Reading an antibody interface with a DUF1878 family protein

The target is a DUF1878 family protein from Bacillaceae, and the sequence used here may be just one domain of it. The site is a largely helical surface with a loop running through it, offering hydrophobic side chains, exposed backbone and several charges.

Target sequence: MEKRMAKLEYHRSLLLQMVDESKNPFYSLVIAADLAKEEVEEVLSLCEELNKEYEKQKAEGLTIFTPLLLHFAGMLHPRLPLEKTIDALLKQRLFVPLMQEFKKLIETIPSS

The binder is an antibody Fv, and its starting sequence is: VH: QVQLQESGPGLVKPSQTLSLTCSFSGFSLSTKGMGVGWIRQPSGKGLEWLAYIYYNDDKYYNPSLKSRLTISKDTSKNQVSLKITSVTAADTAVYFCARLVRTLIDYWGQGTLVTVSS VL: DIQMTQSTSSLSASVGDRVTITCRASQRVSLMLAWYQQKPGKAVKLLIYYTSVLASGVPSRFSGSGSGTDYTLTISSLQQEDFATYFCQQSETVHPTFGQGTKLEIK

Residues are numbered sequentially along each chain, not by an antibody convention. All structures here are computed, so every effect on binding is a prediction rather than a measurement.

In the starting design, the heavy chain mostly addresses the target's loop. Heavy-chain R102 hydrogen-bonds to its backbone, while heavy-chain D58 and Y60 meet target R79. The light chain covers a hydrophobic patch that includes target L69, L70, A73 and L82. Salt bridges also join heavy-chain K32 to target E42 and light-chain R28 to target E83. Each trial modifies the best design so far, called the incumbent, and is compared with it.

Trial 1. How does light-chain R28Y rate as a change to binding? Result: Very harmful, most likely, and the starting design remains the incumbent. Light-chain R28 sits in CDR-L1, where its positive charge pairs with target E83. Tyrosine can donate a hydrogen bond, but it is neutral and cannot replace a salt bridge. The variant has no reliably modeled position on the target, so the lost charge pair is a plausible cause inferred from the old contact.

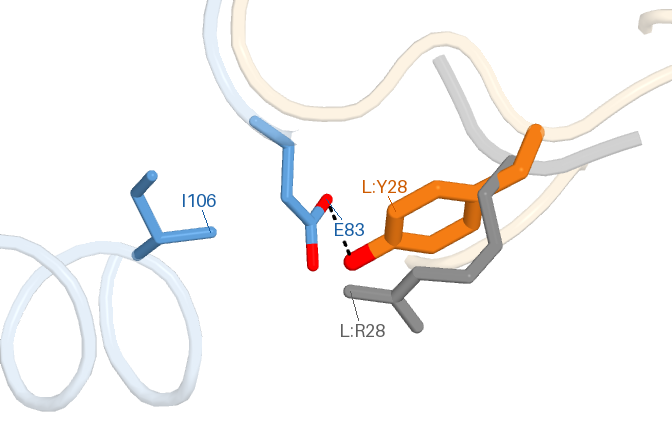
Light-chain R28Y near target E83 and I106, with the old side chain in gray, the new one in orange and target residues in blue. Here and below, any dashes link polar atoms that lie close in one sampled model; some don't hold up in repeat predictions, and the text doesn't count them.

Trial 2. If light-chain M32I/Y50F were adopted, would it be worth keeping? Result: No, predicted binding declines, and the pair is dropped. Light-chain M32 in CDR-L1 rests against target L82. Light-chain Y50 in CDR-L2 lies over target L70 and A73 and hydrogen-bonds to the backbone of G74. Both substitutions look conservative, yet isoleucine branches close to the backbone where methionine is flexible, and phenylalanine lacks tyrosine's hydroxyl. Either could matter, and the variant's contacts are too uncertain to say which.

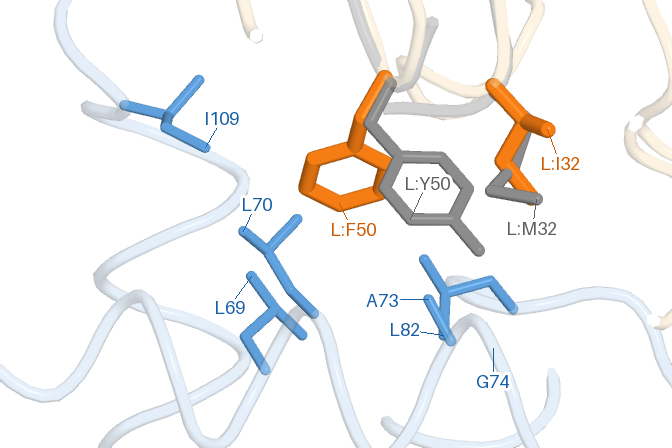
Light-chain M32I/Y50F with target L69, L70, A73, G74, L82 and I109.

Trial 3. Does heavy-chain D58E with light-chain Y50M make the binder stick better? Result: No, it is predicted to make binding worse, so the incumbent stands. Heavy-chain D58 in CDR-H2 forms a salt bridge with target R79 but also lies near the like charge of target E39. The longer glutamate might upset that balance, while methionine at light-chain 50 gives up the ring and hydroxyl facing target L70, A73 and G74. No dependable arrangement emerges for this variant, and the two effects cannot be separated.

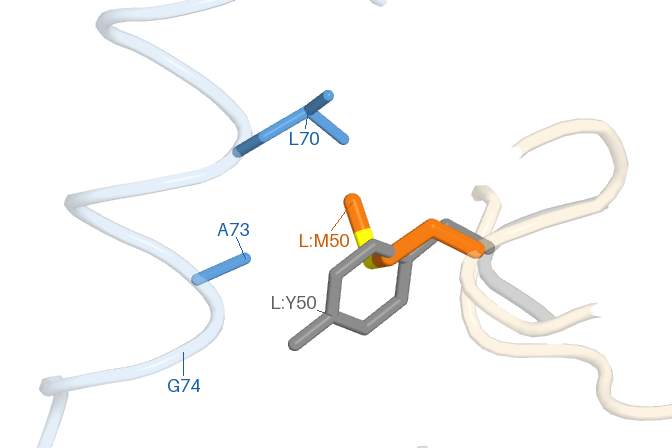
Light-chain Y50M with target L70, A73 and G74.

Trial 4. Does the heavy-chain Y54W/R102N variant enhance binding? Result: No, it sharply reduces predicted binding and is set aside. Heavy-chain R102 in CDR-H3 hydrogen-bonds to the backbone of target L76, H77 and L80 and leans against P78, which heavy-chain Y54 in CDR-H2 only grazes. Asparagine is polar, but it is uncharged and probably too short to reach the same backbone groups. The bulkier tryptophan may also contribute, since the new complex is not defined well enough to rule that out.

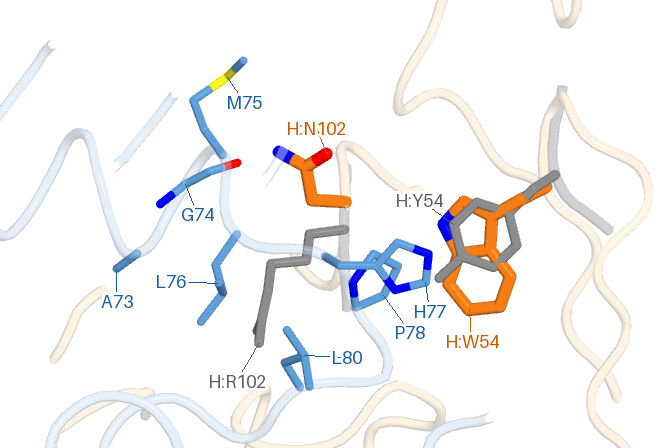
Heavy-chain Y54W/R102N laid onto the earlier design's pose, with target residues including L76, H77, P78 and L80.

Trial 5. What is heavy-chain R102G/D106S likely to do to binding? Result: Likely diminish it greatly, so neither substitution is kept. Glycine removes the whole side chain that engages the target's loop and may also loosen CDR-H3. Heavy-chain D106, in the same CDR, has no consistent contact with the target, although it could influence the shape of that CDR. The variant cannot be placed with confidence, but the missing arginine is the more obvious suspect.

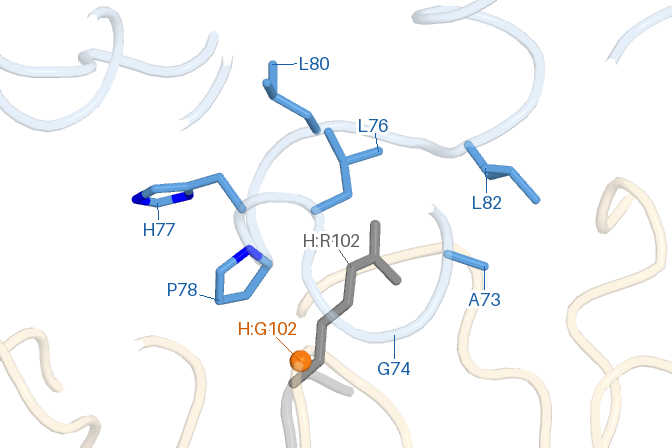
Heavy-chain R102G with target residues including L76, H77, P78 and L80.

Trial 6. How does heavy-chain R102V rate on its own? Result: Very harmful, most likely, and the incumbent is unchanged. Valine's short, nonpolar side chain cannot hydrogen-bond to the backbone of target L76, H77 or L80, and no convincing bound arrangement is found. Because nothing else changes, this trial shows that replacing the arginine can be enough to cause a large predicted loss.

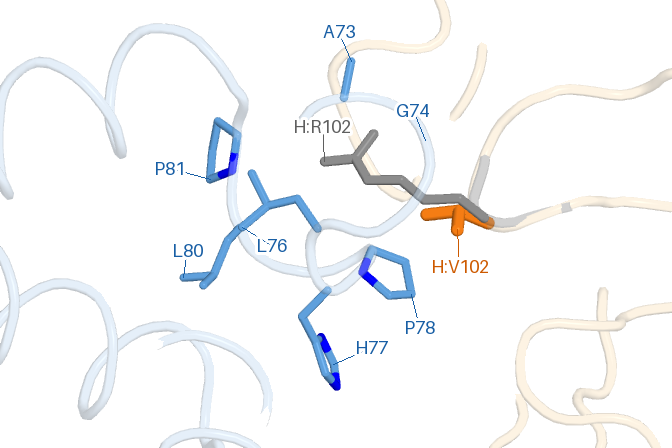
Heavy-chain R102V laid onto the earlier design's pose, with target residues including L76, H77, P78 and L80.

Trial 7. Would light-chain S52T/E92M be worth keeping for binding? Result: No, computed binding declines steeply, and the pair is discarded. Light-chain E92 in CDR-L3 sits against target P81 and hydrogen-bonds to the backbone of L82, whereas light-chain S52 in CDR-L2 merely brushes target I109. Methionine has roughly glutamate's length but is a poor hydrogen-bond acceptor, which may explain the loss. The new contacts are unresolved, so the threonine cannot be cleared of a share in it.

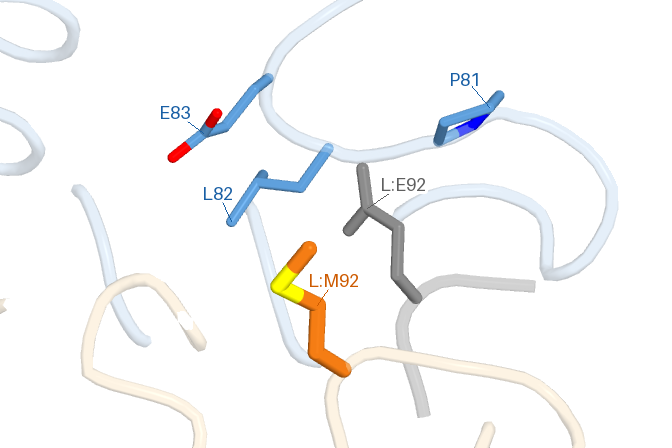
Light-chain E92M with target P81, L82 and E83.

Trial 8. Does heavy-chain Y60E with light-chain S52L help the binder hold the target? Result: Yes, it improves predicted binding, and this variant becomes the incumbent. Where serine only skimmed target I109, light-chain L52 settles against target P110, a nonpolar surface suited to leucine. Heavy-chain E60 gives up the tyrosine's hydrogen bond and packing with target R79 and now hardly reaches it, though their charges are complementary. Elsewhere, light-chain L31 gains contact with target L70, light-chain Y50 lies against target G74, and light-chain E92 adds a hydrogen bond to the backbone of target E83. A closer light-chain fit is a reasonable explanation, but the credit belongs to the pair.

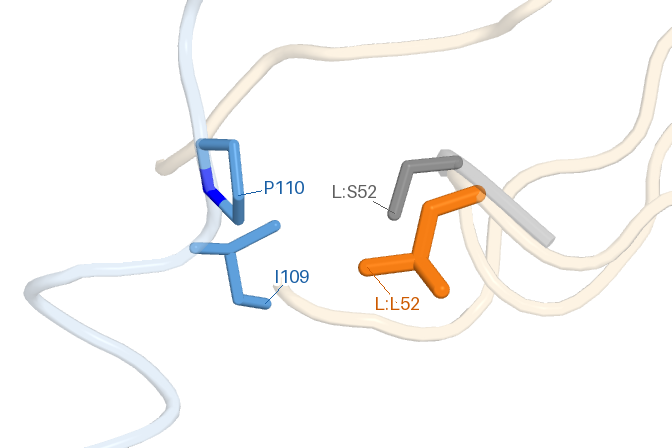
Light-chain S52L with target I109 and P110.

Trial 9. Does the light-chain S30G/M32G variant enhance binding? Result: No, it is expected to reduce binding severely, and the incumbent holds. In the incumbent, light-chain S30 hydrogen-bonds to target E83 and touches I106, while light-chain M32 covers target L82. The glycines strip away both side chains and may make CDR-L1 more mobile. With no trustworthy placement for the variant, this trial alone cannot tell which loss matters more.

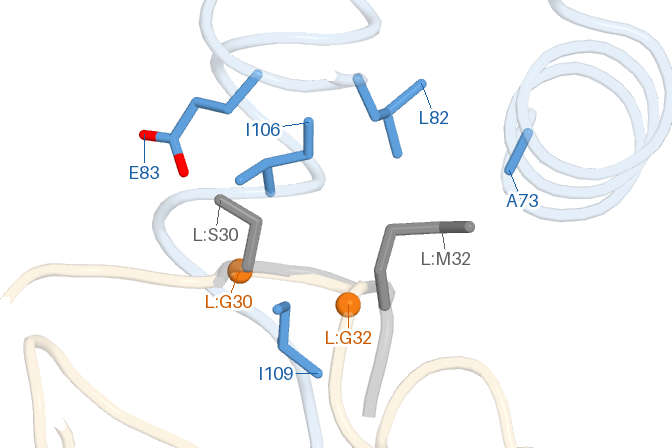
Light-chain S30G/M32G with target A73, L82, E83, I106 and I109.

Trial 10. What is heavy-chain V101F likely to do to binding? Result: Likely enhance it, and the substitution joins the incumbent. Valine at this CDR-H3 position makes no lasting contact with the target, but phenylalanine reaches target M75. Aromatic rings pair well with methionine's flexible, sulfur-containing side chain. The gain belongs to this single substitution, and the added hydrophobic contact is its probable source.

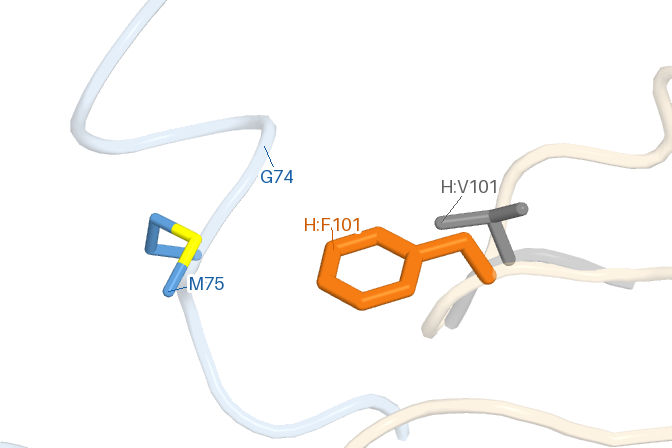
Heavy-chain V101F with target G74 and M75.

Trial 11. How does heavy-chain K32R with light-chain M32G rate as a modification? Result: Very harmful to binding, most likely, so neither is carried forward. In CDR-H1, heavy-chain R32 keeps the salt bridge that lysine makes with target E42. Light-chain G32, however, loses methionine's contact with target L82 and offers nothing steady in its place. That points toward the missing methionine, in line with trial 9, although neither trial tests it alone.

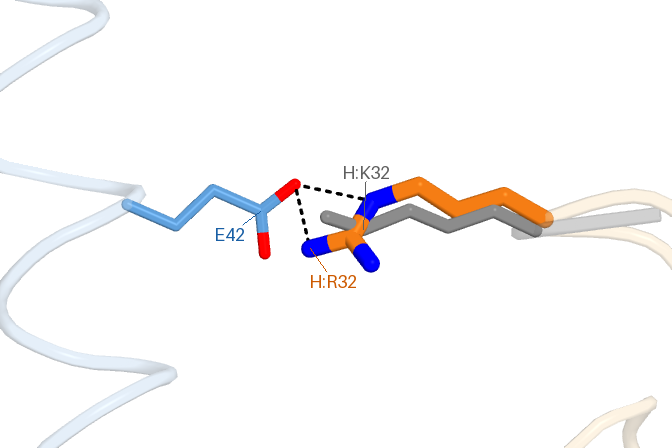
Heavy-chain K32R with target E42.

Trial 12. If heavy-chain L100V and light-chain S30G were adopted, would they be worth keeping? Result: Yes, modeled binding improves, and both enter the incumbent. Heavy-chain 100 in CDR-H3 has no stable target contact as either leucine or valine. Light-chain S30 by now makes only glancing contact with target E83 and I106, and glycine does the same. These local contacts do not explain the gain. Farther away, heavy-chain E60 closes on target R79 to form a salt bridge and light-chain Y50 gains contact with target A73, while light-chain L31 loses target L70. The pair may subtly reseat the binder. Glycine's acceptance at light-chain 30 also adds to the suspicion that light-chain M32G is the costly half of trial 9.

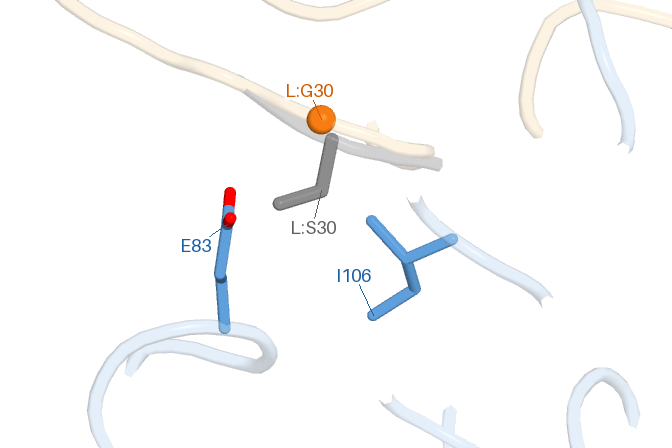
Light-chain S30G with target E83 and I106.

Trial 13. Does heavy-chain R102I make the binder stick better? Result: No, it makes predicted binding far worse, and the arginine stays. In the current incumbent, heavy-chain R102 lies along target M75 and hydrogen-bonds to its backbone, a different partner from those at the start. Isoleucine is hydrophobic enough to sit beside methionine, but its side chain cannot supply that bond. This may be why, like valine earlier, it yields no well-defined complex.

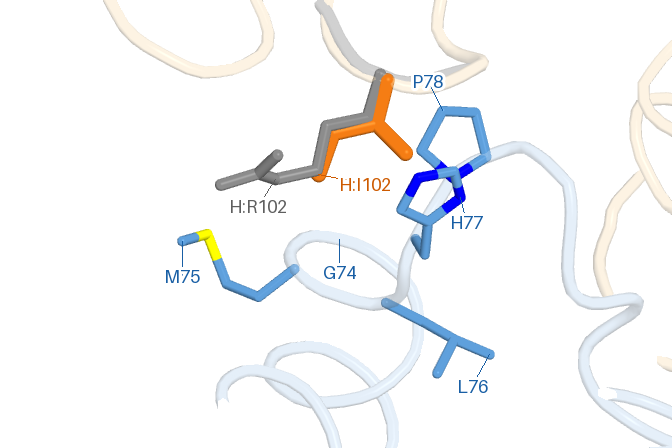
Heavy-chain R102I laid onto the earlier design's pose, with target G74, M75, L76, H77 and P78.

Trial 14. Does the heavy-chain R102K variant enhance binding? Result: No, predicted binding is about the same, and the incumbent keeps its place. Lysine preserves both the packing and the backbone hydrogen bond with target M75, and it also touches P78. Light-chain E92 gains contact with target E83 and a hydrogen bond to the backbone of K84, while the backbone hydrogen bond between light-chain framework G66 and target P110 is lost. Lysine appears to work as a stand-in because it too is a long, positively charged hydrogen-bond donor.

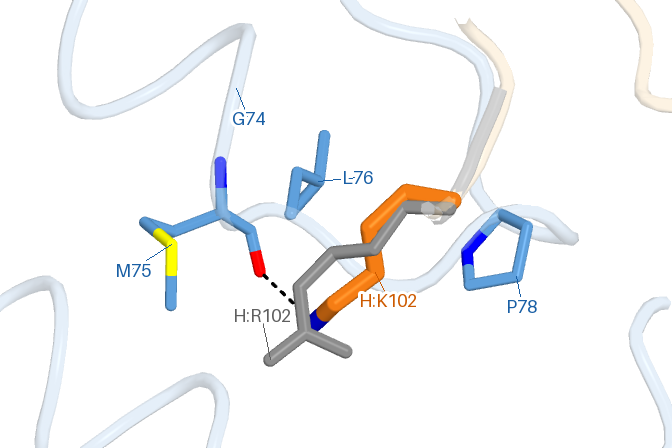
Heavy-chain R102K with target G74, M75, L76 and P78.

Trial 15. What is heavy-chain R102M likely to do to binding? Result: Likely diminish it greatly, and it is not adopted. Methionine is long and flexible like lysine, but it has no charge and cannot donate a side-chain hydrogen bond to the backbone of target M75. Its own contacts remain uncertain. The contrast with lysine suggests that reach is insufficient here without a charged, hydrogen-bonding tip.

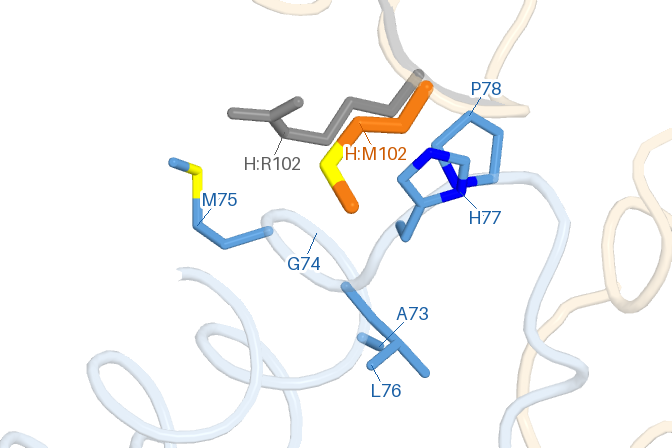
Heavy-chain R102M laid onto the earlier design's pose, with target residues including G74, M75, L76 and P78.

The best design overall is the incumbent from trial 12, which carries heavy-chain Y60E/L100V/V101F and light-chain S30G/S52L. Its predicted binding is far better than that of the starting design, and its interface is modeled with confidence.

Final sequence: VH: QVQLQESGPGLVKPSQTLSLTCSFSGFSLSTKGMGVGWIRQPSGKGLEWLAYIYYNDDKEYNPSLKSRLTISKDTSKNQVSLKITSVTAADTAVYFCARVFRTLIDYWGQGTLVTVSS VL: DIQMTQSTSSLSASVGDRVTITCRASQRVGLMLAWYQQKPGKAVKLLIYYTLVLASGVPSRFSGSGSGTDYTLTISSLQQEDFATYFCQQSETVHPTFGQGTKLEIK

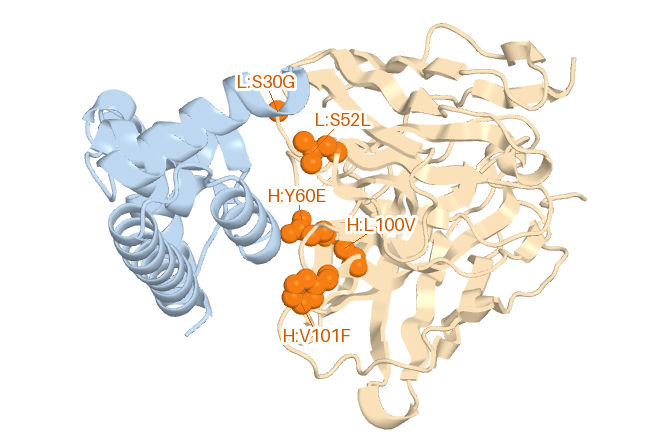
The whole final complex, with the target in pale blue, the binder in pale orange and the side chains that differ from the start as orange spheres.

So what does this target want from a binder? Most clearly, the predictions favor a long, positive hydrogen-bond donor at heavy-chain 102, facing the target backbone around M75. Arginine and lysine serve about equally. Valine, isoleucine and methionine each bring a large predicted loss, as do the pairs containing asparagine or glycine.

The predictions also favor hydrophobic cover for the target's helices. Phenylalanine at heavy-chain 101, against target M75, is the one gain traced to a single substitution. Paired trials support light-chain M32 on target L82, light-chain Y50 across target L70, A73 and G74, and light-chain L52 beside target I109 and P110.

Around that surface, the favored design matches charges: light-chain R28 with target E83, heavy-chain K32 with target E42, and heavy-chain D58 and E60 with target R79. Light-chain E92 adds hydrogen bonds to the backbone of target L82 and E83. On these predictions, the changes to avoid are a neutral residue at heavy-chain 102 and tyrosine at light-chain 28. More tentatively, it is also best not to strip the side chain from light-chain 32, replace the tyrosine at light-chain 50 or make light-chain 92 nonpolar.